Mutating a nanobody against a Burkholderiaceae phosphatase

This site asked a binder to cover hydrocarbon and accommodate charge at the same time. On the target, a phosphatase from Burkholderiaceae (possibly one domain of it), aromatic and aliphatic side chains lay alongside arginines, glutamates and loops offering backbone hydrogen bonds.

Target sequence: MVIEAIVTRLDAAFAQIEATPDSHESRHQRDAIIQWLDRASEEGYRLGLVTTLPAARLSDMFEGQFGRANLDRFSVVVTDANQKDSGSNQHPFDVALQALGVPPERAVAIASSEPERREAEHFGLSRCVSITDTVRSIASAGLH

Starting nanobody: EVQLVESGGGLVQAGGSLRLSCVASGITLALSLNAWYRQPPGNERDWVATIKGSRTEYADSVKGRFTVSRDNAKNTLYLQMNSLEPEDTATYYCWDSLFNIWGQGTLVTVSS

The two are predicted to dock like this:
Amino acid sequence: MVIEAIVTRLDAAFAQIEATPDSHESRHQRDAIIQWLDRASEEGYRLGLVTTLPAARLSDMFEGQFGRANLDRFSVVVTDANQKDSGSNQHPFDVALQALGVPPERAVAIASSEPERREAEHFGLSRCVSITDTVRSIASAGLH
Amino acid sequence: EVQLVESGGGLVQAGGSLRLSCVASGITLALSLNAWYRQPPGNERDWVATIKGSRTEYADSVKGRFTVSRDNAKNTLYLQMNSLEPEDTATYYCWDSLFNIWGQGTLVTVSS
């Protein structure tokens, strides 16, 4: 089975960036996320974003911190507001995957914290990796 | 399941050659940024070579002796190692950058 989609859970990075937007740590995380999005899009994966941020806050964050174009790279965005419907007890990853049209066994999760990574593992995605680890490895690989 | 599996390591005399292979499953390597690293006994893992598309880069210590390549039809990454030196003795790992996936490694021992 070949991976077709990536579902991201980046709330920890968003919280850090909102709290201290000008810190070295926040600039590093922001740059890391942007670089990773470029790579994932270039390699042709369908992207979903799952977040607890309200849609307006998410939009403002991308306009101010990541660039609006990077939010448009996600084919699907699932927020807490989207989850309020009566009768919907689905895990937000499941909502994102259904909207992407991809079964869980053909998807990978990317997370910005260990709790978020563990959440994705318990959901049963085929691989759950920390975005901080992926970016650190890219920086050490000799191509920039 | 996403997996990288290295093979082709072994014992070789100084001045000899080996070709390492890394077979990927679950991902397609054609557009990926991939690398070879090596871990000498008792040392940290060191970068060796990187490939993305047709572009390659090499650590100074292996430049001119090692060549990284990819066969897209076989979804396989290669490291051709020529003019081997005892200092090249290490466990060699292939790596996928996007998912931060490492193989289990293949041991290369170069005897003097």

All structures and outcomes here were computed, and experiments might show different effects on binding. Numbering runs sequentially along each chain, not by an antibody scheme. Every mutation was in the nanobody, and each mutant was built on and compared with the baseline, the best design up to that point.

The first mutant combined G26F, L31F and L33T in CDR1, and computed binding fell sharply. G26 had made a backbone hydrogen bond with target I3, L31 had rested on target E43, and L33 on target R39 and L143. The mutant had no reliable pose, and the loss could not be assigned to any one mutation.

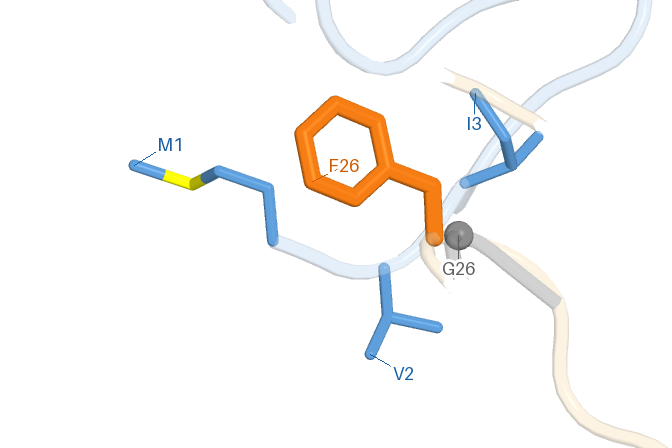
G26F beside target M1, V2 and I3, with the old side chain gray, the new one orange and target residues blue. Here and below, any dashes link polar atoms that lie close in one sampled model; the text goes by what most predictions agree on, which may be fewer bonds.

L33V alone was predicted to destabilize the complex severely. Valine is shorter than leucine and branches next to the backbone, so it may have failed to reach target R39 and L143 or strained the local structure. No dependable pose emerged to check this.

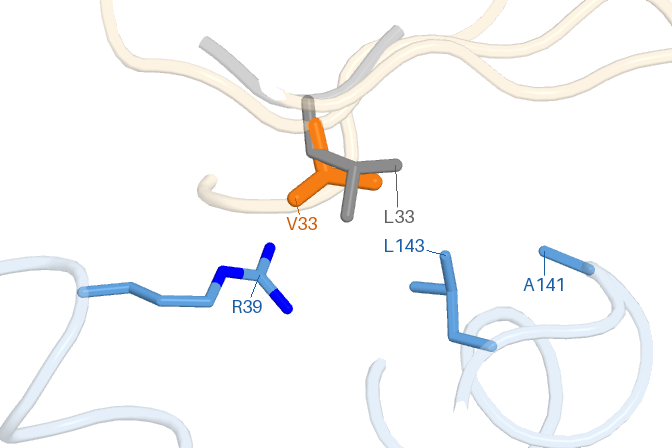
L33V with target R39, A141 and L143.

S32N, also in CDR1, underperformed badly in silico and left the binding mode uncertain. The serine had only grazed target E43, so its contacts did not explain the result.

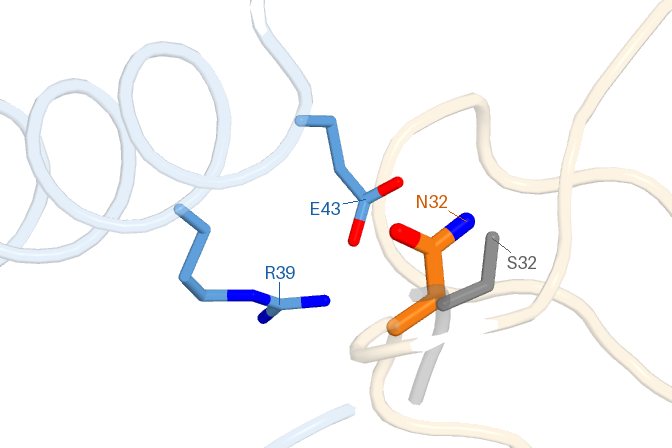
S32N with target R39 and E43.

With L98S in CDR3, computed binding dropped steeply. The leucine had nestled against target W36, R39, A40 and Y45, its backbone hydrogen-bonded to W36. A small polar serine presumably left that largely nonpolar surface uncovered, and the mutant could not be placed with confidence.

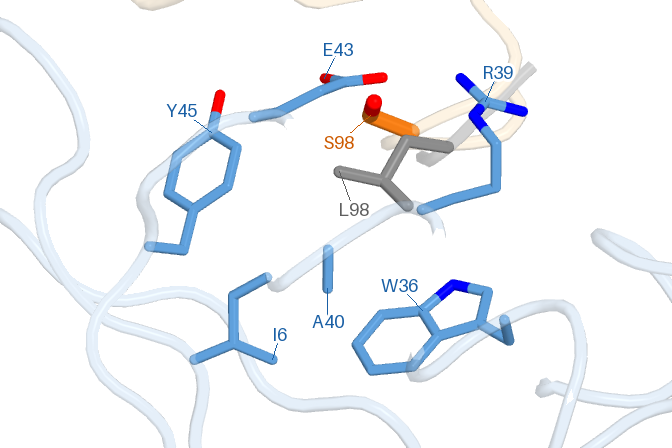
L98S overlaid on the baseline pose, with target W36, R39, A40 and Y45.

G26Q and L31S in CDR1, together with I101L in CDR3, were predicted to stabilize the complex. Q26 kept the backbone bond to target I3, and also lay against target M1 and hydrogen-bonded to its backbone. S31 merely brushed target E42 and E43, where leucine had pressed on E43. L101 rested on target R127 as isoleucine had, and binder N100 gained a backbone hydrogen bond to that arginine. The added polar contacts plausibly helped, though no mutation was isolated. All three entered the baseline.

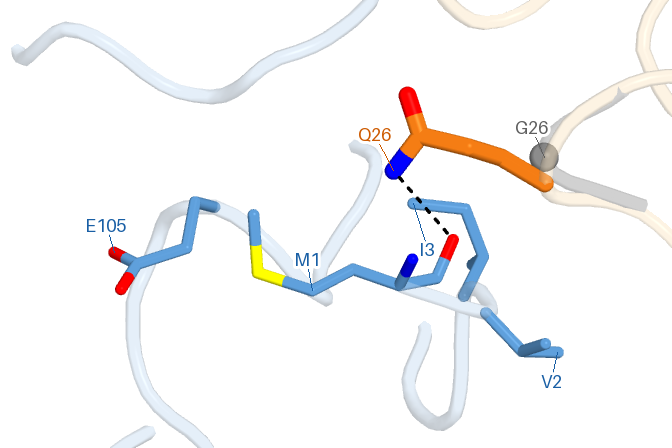
G26Q with target M1, V2, I3 and E105.

The combination of S32H, W95D and L101W underperformed by a wide margin in silico, with no trustworthy pose. W95 in CDR3 had covered target S137, I138 and A141, and aspartate put a charge in place of that broad ring. The bulkier residues near target E43 and R127 could also have been responsible.

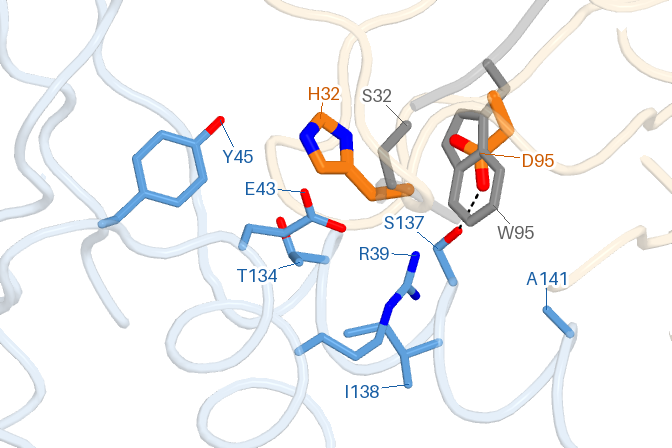
S32H and W95D with target E43, S137, I138 and A141.

K52S in CDR2 lowered computed binding. The lysine had formed a salt bridge with target E42, whereas serine barely reached target L143. Binder S31 and S32 gained backbone hydrogen bonds to target E43, but these apparently did not make up for the lost charge pair.

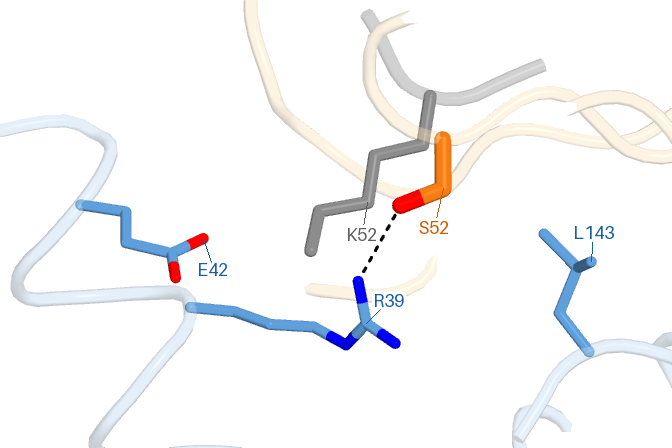
K52S with target R39, E42 and L143.

Changing CDR3 with S97R, L98G and F99M was predicted to destabilize the complex greatly, and no convincing pose remained. S97 had touched target I138, L98 had filled the patch around target W36, and F99 had lain on target I6, Y45 and V108. Lost nonpolar contact or a new positive charge near target R39 could each have contributed.

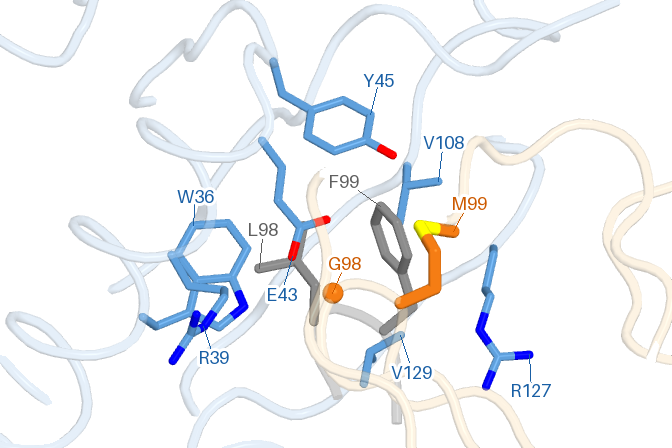
L98G and F99M overlaid on the baseline pose, with target W36, R39, Y45 and V108.

L98Y sent computed binding far down, again without a credible pose. Tyrosine offered ample surface for target W36, A40 and Y45, but it is longer and flatter than leucine and ends in a hydroxyl. Taken with L98S, this suggested a patch selective for shape as well as nonpolar character.

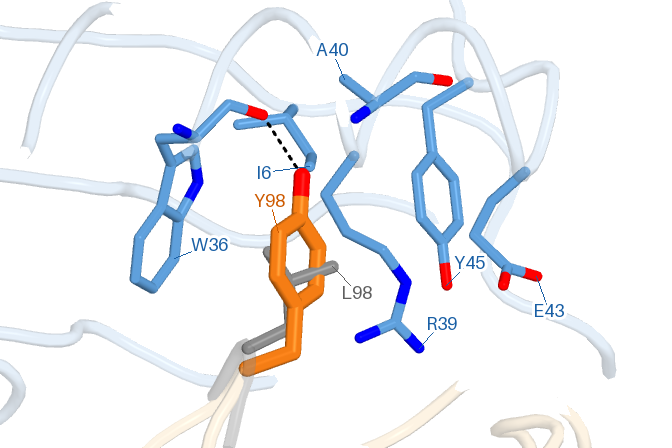
L98Y with target W36, R39, A40 and Y45.

S31H performed about as well as the baseline in silico. Like the serine, histidine only skimmed target E43, consistent with a position at the rim of the interface. S31 stayed.

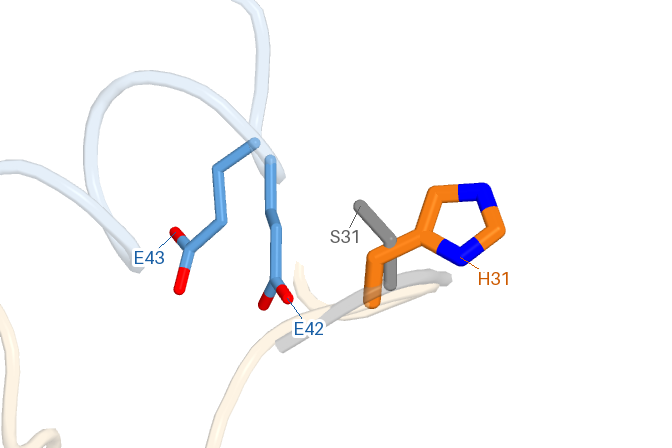
S31H with target E42 and E43.

L33E left computed binding essentially unchanged. In this baseline the leucine only lightly touched target R39 and E43, and glutamate formed a salt bridge with R39. However, framework Y37 lost a hydrogen bond to target S140, and framework W47 lost contact with target G142, which may have cancelled the gain. Glutamate, like leucine, is unbranched next to the backbone, a possible reason it was tolerated when valine, on an earlier baseline, was not. L33 was retained.

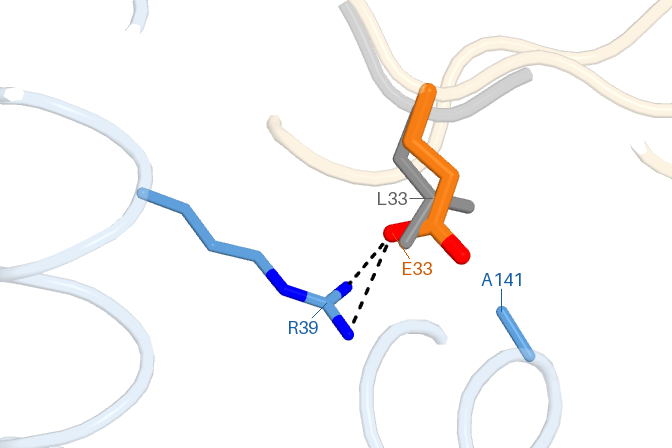
L33E with target R39 and A141.

N100Q in CDR3 was predicted to destabilize the complex. Asparagine had hydrogen-bonded to target S137 and, through its backbone, to target R127. The longer glutamine bonded instead to target T134 and the backbone of S130 and I131, while binder W95 and S97 lost contact with target I138. One extra methylene seemed to have shifted the loop, at a cost the new bonds did not repay.

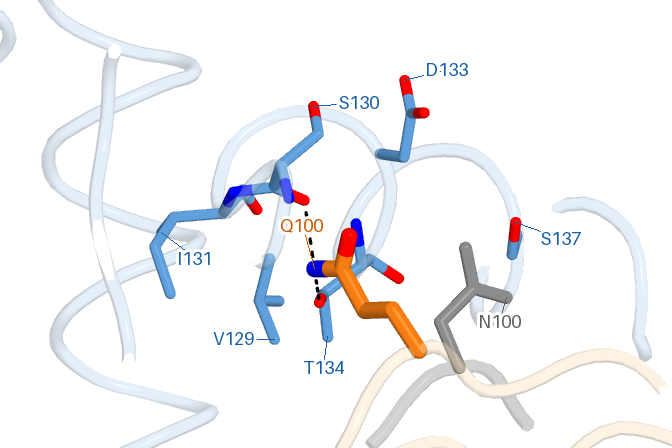
N100Q with target S130, I131, T134 and S137.

T50V in CDR2 made no appreciable difference to computed binding. Valine, similar in shape to threonine, still leaned on target L143 but could not hydrogen-bond to the backbone of target A141. Binder Y37 and W47 also lost contacts with target S140, A141 and G142, so these interactions appeared dispensable. The baseline kept T50.

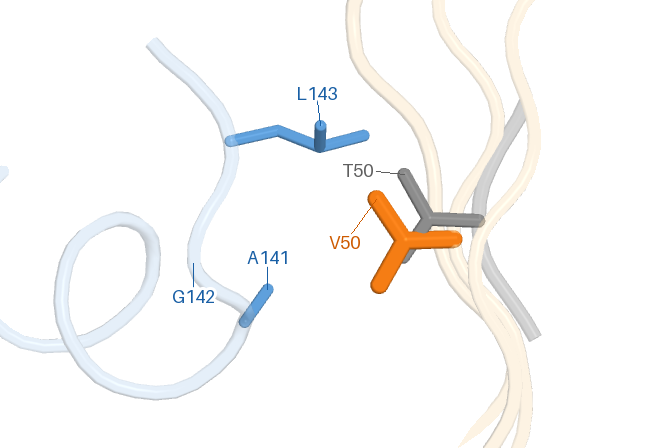
T50V with target A141, G142 and L143.

T50D underperformed heavily in silico. Aspartate also touched target L143 and lacked the bond to A141. Binder Y37 and W47 again lost contacts and binder E57 came off L143, although binder I27 and S32 gained contacts with target I3 and E43, respectively. Since valine had tolerated similar losses, the likelier cause was a negative charge against a leucine and backbone carbonyls.

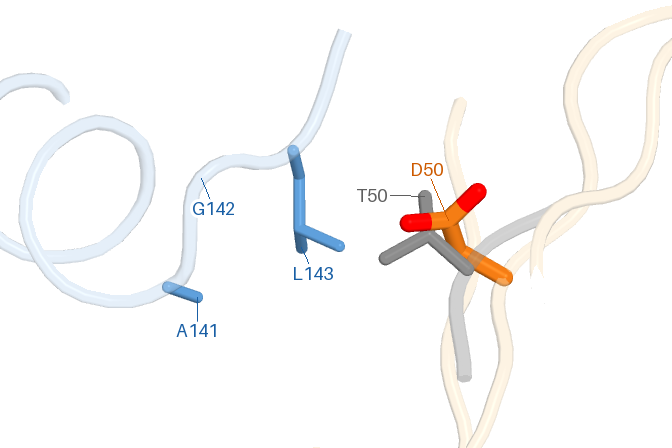
T50D with target A141, G142 and L143.

With S97E in CDR3, computed binding went up. Glutamate kept the serine's contact with target I138, lay along target R39 and formed a salt bridge with it. That pairing apparently outweighed the like charge of nearby target E43. E97 was carried into the baseline.

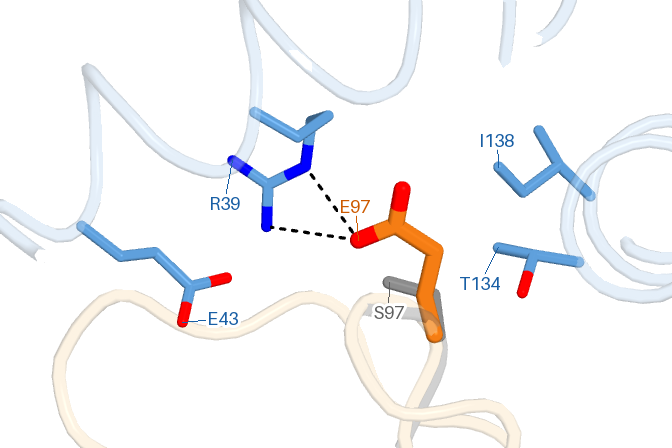
S97E with target R39, E43, T134 and I138.

I27L in CDR1 outperformed the baseline in silico and was adopted. Isoleucine had sat against target I3, while leucine only brushed I3 and target Y45. The contacts did not account for the gain.

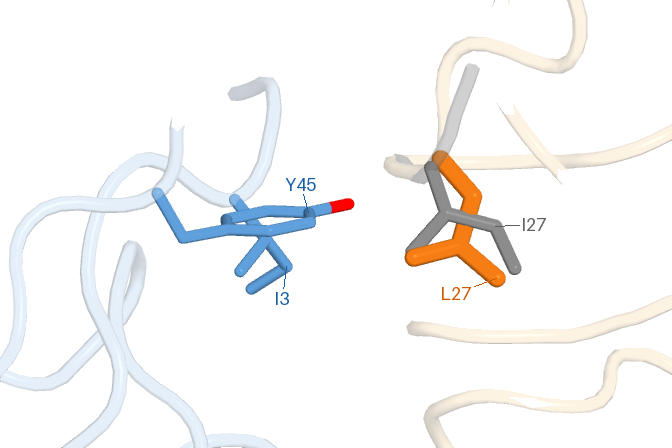
I27L with target I3 and Y45.

F99G was predicted to destabilize the complex drastically, leaving no well-defined pose. Glycine removed the ring that had covered target I6, Y45 and V108, and probably loosened CDR3 as well.

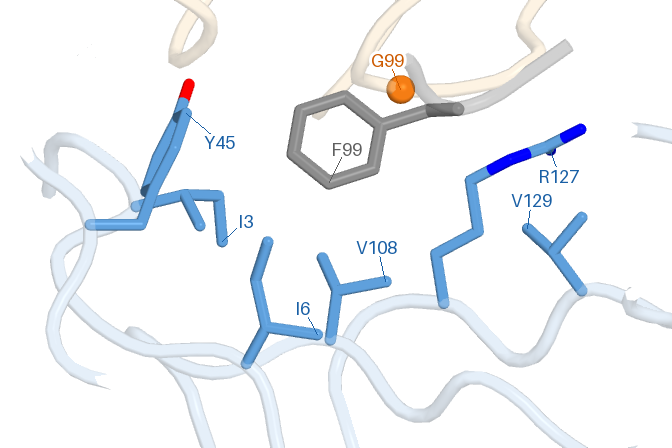
F99G overlaid on the baseline pose, with target I6, Y45 and V108.

The best design carried G26Q, I27L, L31S, S97E and I101L. It far outperformed the starting nanobody in silico, though its predicted interface was only moderately confident.

Final nanobody: EVQLVESGGGLVQAGGSLRLSCVASQLTLASSLNAWYRQPPGNERDWVATIKGSRTEYADSVKGRFTVSRDNAKNTLYLQMNSLEPEDTATYYCWDELFNLWGQGTLVTVSS

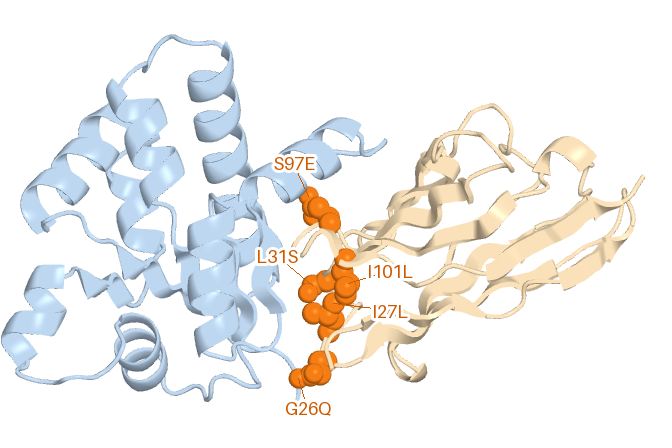
The final complex, with the target pale blue, the nanobody pale orange and side chains that differ from the start as orange spheres.

Overall, the predictions favored a nonpolar CDR3 core flanked by matched charges. On the binder, this meant leucine at 98 against target W36, A40 and Y45, and phenylalanine at 99 against target I6, Y45 and V108. Around them, E97 paired with target R39, K52 paired with target E42, and the short amide of N100 reached target S137. Binder W95 covered target S137 and A141, Q26 bonded to the target's N-terminal backbone, and L101 rested on target R127, though none of these three was tested alone. Leucine was preferred to isoleucine at 27, while position 31 accepted serine or histidine, 33 leucine or glutamate, and 50 threonine or valine.

The predictions disfavored serine or tyrosine at binder position 98, glycine at 99, a longer amide at 100, loss of the lysine at 52, aspartate at 50, valine at 33 and asparagine at 32. New hydrogen bonds or salt bridges did not reliably raise computed binding when established contacts were lost along the way.